# Tuning a nanobody against a molybdopterin synthase sulfur carrier subunit

The target is the molybdopterin synthase sulfur carrier subunit from unclassified Chloroflexota.

Target sequence: MARVRLPTVLRPLAGGATTIPIQASRLDALPAELRARQPKLAERVLAGDSFSEFVSVFVDGEDVRHLGSEVTLGDATEVTLLPAISGG

Starting nanobody, numbered sequentially along the chain: EVQLVESGGGVVQPGGSLRLSCAASGFTISKRPMYWYRQAAGIERELIAAIHNVFGTLYVDSVKGRFTISRDNSENTMYLQMNSLRAEDTGLYYCATEKSPNYFDDDHYWGQGTLVTVSS

A model of the two together, with the target as the first chain:
């Protein structure tokens, strides 16, 4: 299953874990899976049914805004969450 | 140069309270993620609380509801209010911030630590 890599600031919400396993096969299913499995993390990184505008999401190092309309998540896939500061 | 100086540690009975301070210099605390770690004897440092401009305040389950992280930007100082203290809260408490915008490792600036002892 895919895994989500957490920045240091978010690790308290996942028991200190640096990565968490996720049973979502599509990126668009990831918010619902986070809400079910990691409700404390979801509260901070989601806005409704999608990621907050203040969170950048990367799939295997590629910003999801640059990916096509449908993204699949495999067993080797790493999803990274970062604070989305506009340019820094 | 960046410096962090913790204070406010001491000996307290179970159920008691302490307020730790982390005085910062060499940077503006409101512009960086700020962290509290604790270290019990023989154990690795544990991240227990964070404060971030975007994500707000964050706590591990073992301290949530009992500890409150805050900062006073005019004094460039971060605090940890610790209530309902337990024996397992005994340890050295460190404040920290990231050396660079590297979101994934613990290469931090660290204070010297302030000792909290919870005993009857």

All structures and binding outcomes here are computer predictions, not measurements.

## 1. What is the expected affinity change for Y35A/E98D/F104Y?

A large decrease. In the starting binder, Y35 rests against target T8 and V9, E98 grazes T8, and F104 covers target R5, L6, P7, T80 and L82. The candidate has no reliable pose, so the changes cannot be judged separately. The start remains the working design.

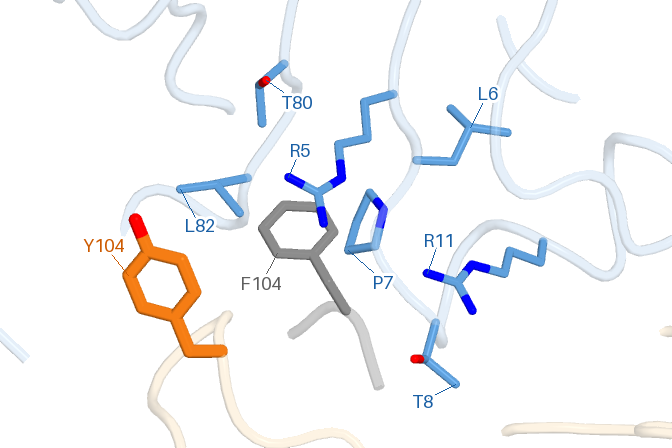
F104Y, laid onto the earlier design's pose near target R5, P7 and L82, with the old side chain gray, the new one orange and target residues blue. Each close-up shows one of several predicted models, with close polar atoms joined by dashes; the description keeps to bonds found in a majority of the models.

## 2. Is F55I/L58W/Y59W an improvement or a regression?

A severe predicted regression. Binder F55 and L58 normally share target V9 and L10, while Y59 only brushes target P12 and L13. Reshaping this part of CDR2 may spoil a close hydrophobic fit, but the candidate cannot be placed with confidence.

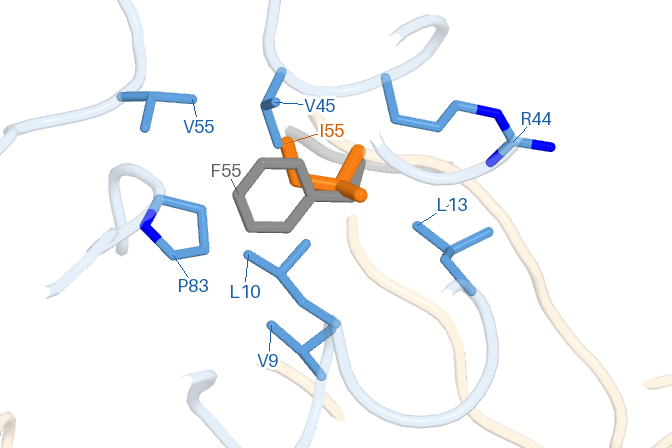
F55I among target V9, L10, V55 and P83.

## 3. If F104W goes in, what happens to binding?

Predicted binding stays about level, and F104 is retained. Tryptophan keeps contact with target R5 and T80 and a backbone hydrogen bond with R11. It adds one with R5 but gives up L6, P7 and L82, apparently an even trade.

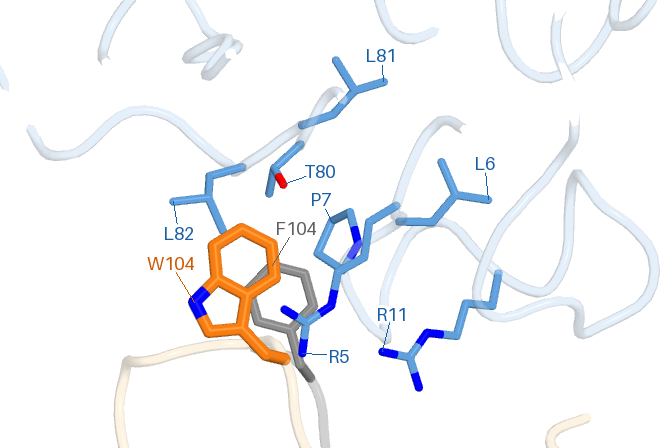
F104W beside target R5, R11, T80 and L82.

## 4. How is affinity expected to shift with L58W alone?

It falls sharply. The binder's leucine nestles among target V9, L10, P12 and L13, whereas tryptophan yields no dependable pose, probably because it is too bulky. This change could be enough to explain candidate 2.

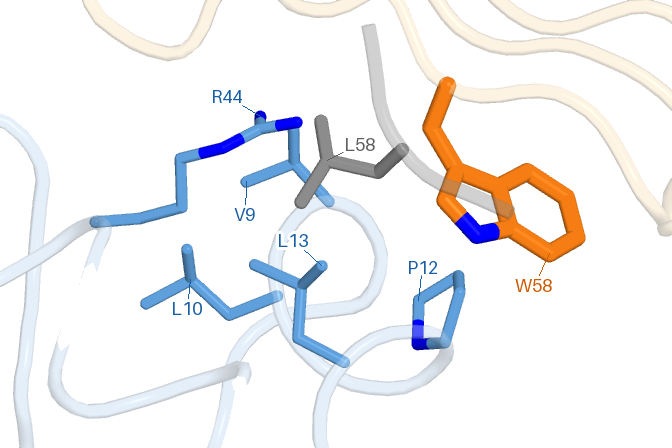
L58W against target V9, L10, P12 and L13.

## 5. Is K31D/F104I/D106T a step forward or back?

A predicted step forward, and it becomes the working design. In CDR3, I104 holds target R5, P7, T80 and L82 but loses L6 and the bond with R11. Neither D31 nor T106 steadily touches the target.

Elsewhere, binder Y35 gains a hydrogen bond to the target's V9 backbone, binder E98 gains one to T8, and binder L58 reaches R44. Binder Y103 lets go of target T8 and L82. The benefit may come from this resettling, and no single change can claim it.

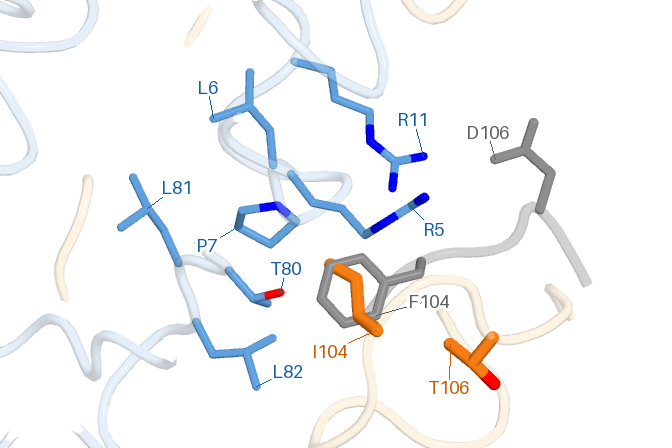
F104I and D106T near target R5, P7, R11 and L82.

## 6. Suppose L58I is introduced: what happens to binding?

Predicted binding increases, and the change is carried forward. Isoleucine keeps target V9, P12, L13 and R44 while dropping L10. Its earlier branch point may suit this helical surface, though the contacts alone do not explain the gain.

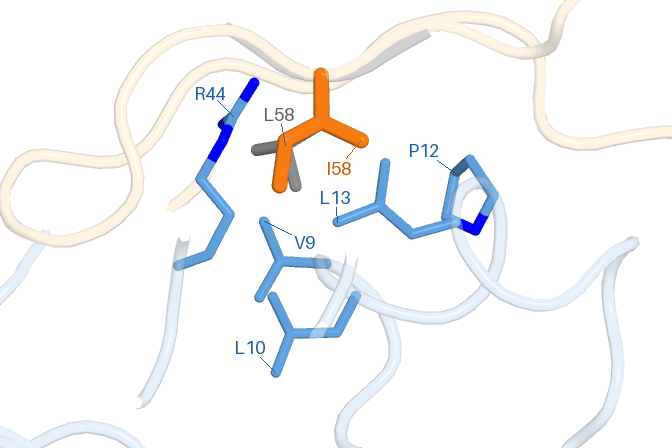
L58I beside target V9, L10, P12, L13 and R44.

## 7. What is T57N/I58F expected to do to affinity?

Lower it greatly. Binder T57 had a backbone hydrogen bond with target R44, and I58 sat against target V9, P12, L13 and R44. No convincing pose remains. Another ring at 58 is a likely culprit, although T57N may contribute.

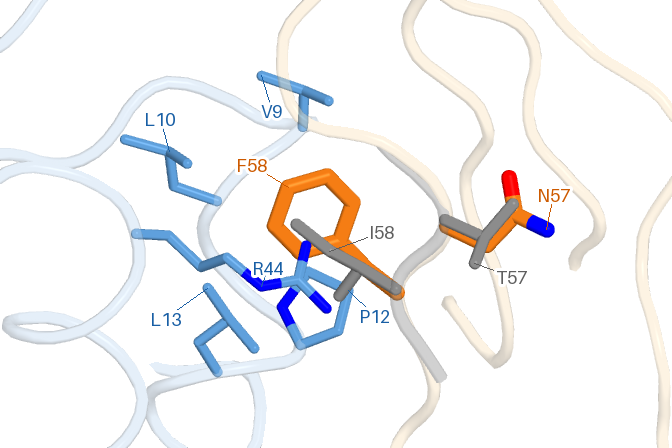
I58F and T57N near target V9, P12, L13 and R44.

## 8. Does R32G/H52W/I104T improve on the working design or fall behind?

It is predicted to fall behind. Binder T104 makes a backbone hydrogen bond with target R11 but loses isoleucine's packing against R5, P7, T80 and L82. Binder W52 still meets target V9 and P83, and G32 has no stable contact.

Target T8 regains its bonds to binder Y103 and loses the one to E98. Small, polar threonine may cover its patch poorly, but it is not tested alone.

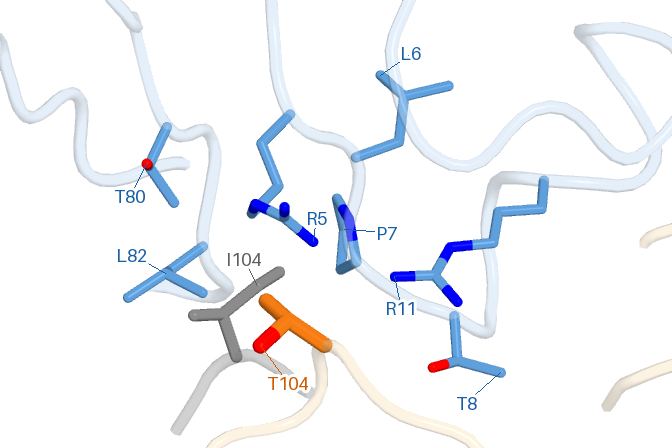
I104T among target R5, P7, R11, T80 and L82.

## 9. What happens to binding with V54G/P101I?

Modelled binding increases, making this the working design. Binder G54 nearly gives up target F54, while I101 reaches target I85 from a position where proline had no lasting contact.

Binder P33 now meets target V9 and P83, and H52 hydrogen-bonds to the target's A84 backbone, though some packing on T8, V9 and R44 goes. New hydrophobic contact and freer loops could both help.

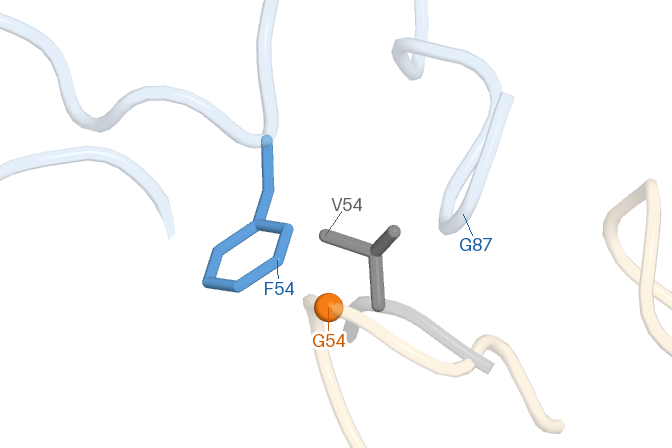
V54G beside target F54 and G87.

## 10. What affinity change is expected from Y59M/I104M?

A decrease. Binder M104 keeps all of isoleucine's partners and adds target L6, while M59 loses a faint touch on target P12. Binder H52's bond to target A84 also disappears. These contacts do not clearly explain the decline, though flexible methionine may cost more to hold still.

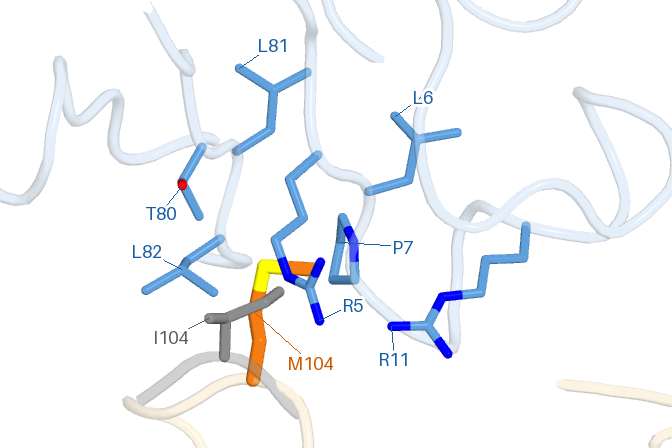
I104M near target R5, L6, P7, T80 and L82.

## 11. Is Y35W/F55I a gain or a loss for binding?

A heavy predicted loss, with no trustworthy pose. Tryptophan removes the binder's Y35 hydroxyl and adds bulk beside target T8 and V9. Isoleucine replaces binder F55, which spanned target V9, L10, R44, V45, F54, V55 and P83. Either change could be responsible.

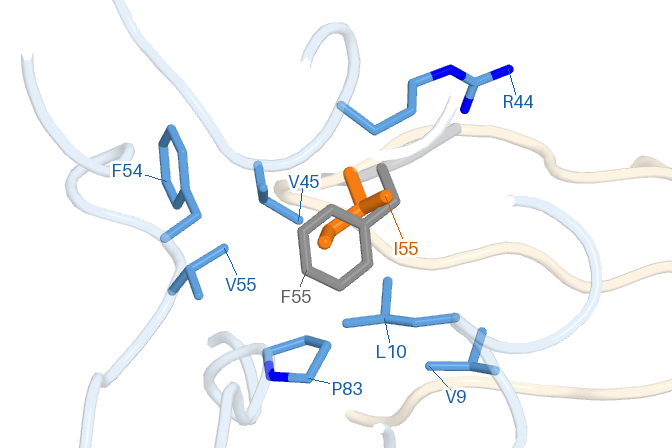
F55I surrounded by target V9, L10, R44, V45 and P83.

## 12. If F55L goes in by itself, what happens to binding?

Computed binding stays roughly put, and the working design keeps F55. Leucine retains only the packing on target V9 and L10 and the backbone hydrogen bond with R44. That suggests these are the contacts that matter most here.

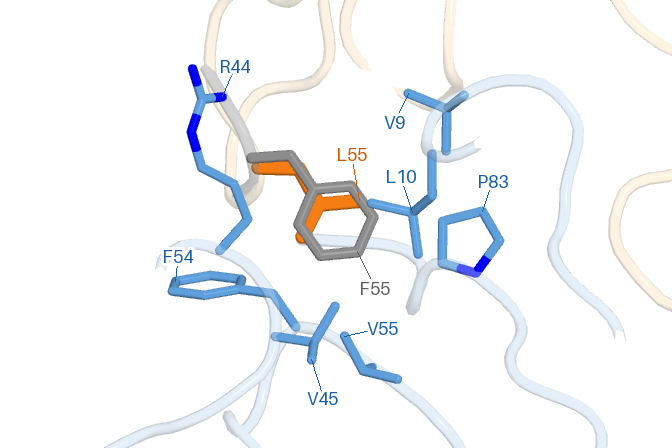
F55L among target V9, L10, R44, F54 and P83.

## 13. Where is affinity expected to go with N53L/I58F?

Far down. Binder position 53 trades a hydrogen bond with target S86 for contact with target F54, and binder F58 leaves target P12 while picking up R44. Binder L47, A50 and H52 lose contacts too, as though the ring were prying the surfaces apart, though N53L may share the blame.

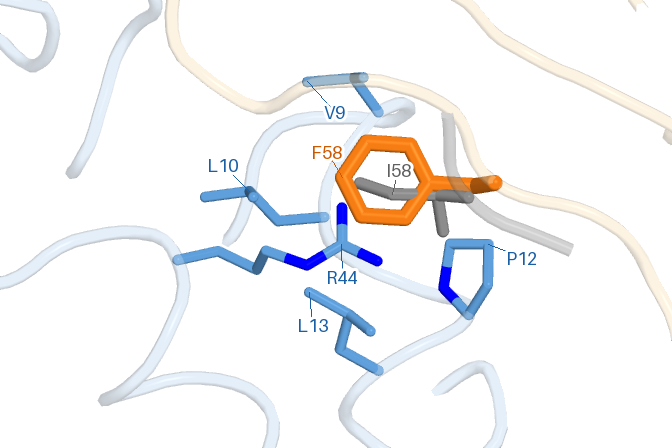
I58F against target V9, P12, L13 and R44.

## 14. Is N53T/I58W an advance or a setback?

A major predicted setback. Binder W58 keeps only target P12, and T53 loses the bond to target S86. The same contacts from binder L47, A50 and H52 vanish. Every candidate with an aromatic residue at 58 has fared much worse, which points to a size limit.

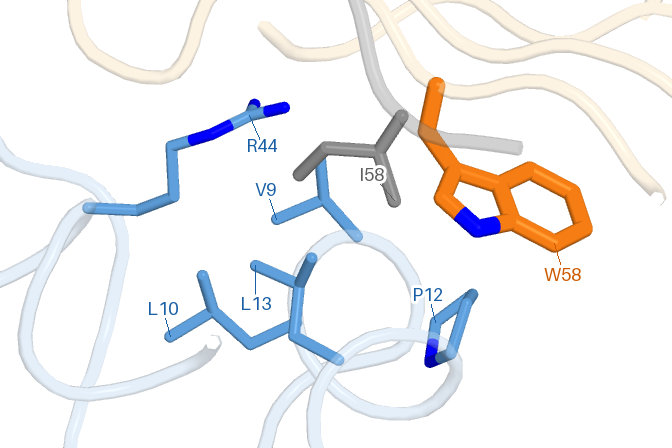
I58W beside target V9, P12 and L13.

## 15. Say D31P/Y35I is introduced: what happens to binding?

Predicted binding decreases. Binder P31 settles against target I85, but I35 loses target T8 and the hydrogen bond to the V9 backbone, which its side chain cannot make. Other contacts shift in both directions. Losing tyrosine is a plausible cause, though it is not isolated.

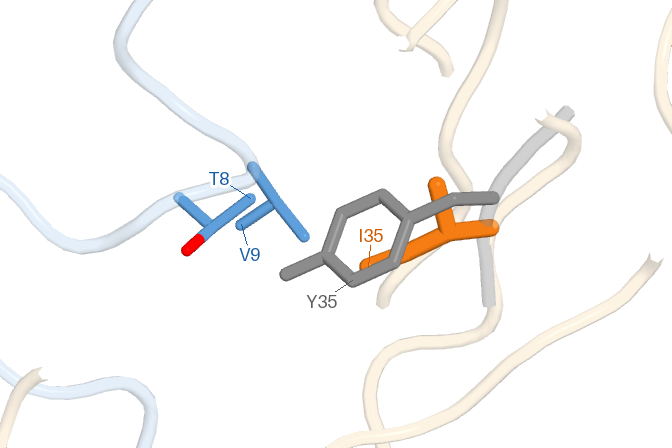
Y35I next to target T8 and V9.

## 16. What is the expected affinity change for Y103L?

None to speak of, so Y103 stays. Both side chains merely skim target L82. Binder H52's bond to target A84 is lost at no clear cost, suggesting that it is dispensable.

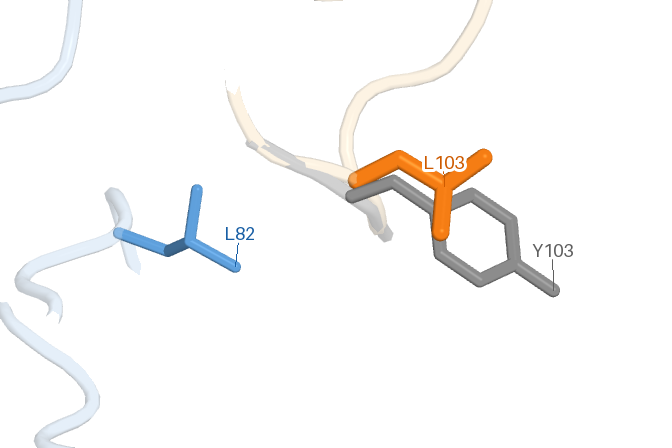
Y103L near target L82.

## 17. Is P33M/Y35V/Y59M an improvement or a regression?

A large predicted regression. Binder M33 keeps target V9 and P83, and M59 stays peripheral, but V35 scarcely reaches target V9 and loses both T8 and the hydrogen bond. Despite small gains elsewhere, binder F55 slips off target V9 and F54, and I104 off target P7. Shrinking position 35 may loosen the surrounding fit.

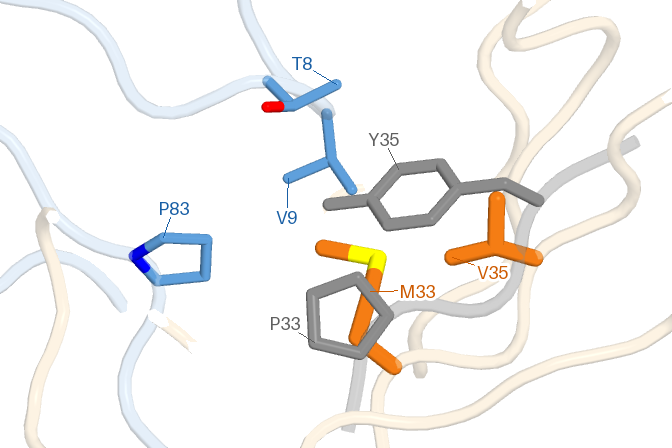
P33M and Y35V beside target T8, V9 and P83.

## What this target wants from a binder

The best design is candidate 9, which carries K31D/V54G/L58I/P101I/F104I/D106T. It has a confidently modelled interface and is predicted to bind far better than the start.

Final sequence: EVQLVESGGGVVQPGGSLRLSCAASGFTISDRPMYWYRQAAGIERELIAAIHNGFGTIYVDSVKGRFTISRDNSENTMYLQMNSLRAEDTGLYYCATEKSINYIDTDHYWGQGTLVTVSS

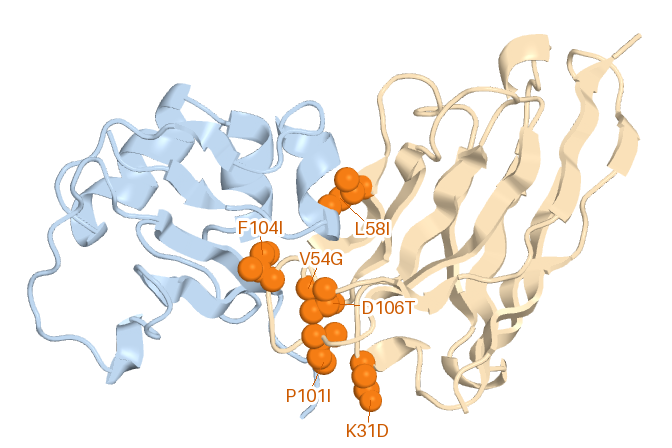
The final complex, with the target pale blue, the binder pale orange and side chains that differ from the start as orange spheres.

The predictions favor close hydrophobic packing around the target's T8 to L13 stretch. At binder position 35 they favor tyrosine, which both packs and hydrogen-bonds, although its replacements all come with other changes. Position 55 accepts phenylalanine or leucine against target V9 and L10, and position 58 does best with isoleucine.

In CDR3, the favored design puts I104 against target R5, P7, T80 and L82, and I101 against target I85, though neither change is tested alone. Polar contacts complete the interface: binder D105 forms salt bridges with target R5 and R11, binder N53 bonds to target S86, and binder F55 and T57 make backbone hydrogen bonds with target R44.

Above all, the predictions argue against aromatic residues at binder position 58. More tentatively, they discourage replacing Y35, putting isoleucine at 55, or swapping I104 for threonine or methionine.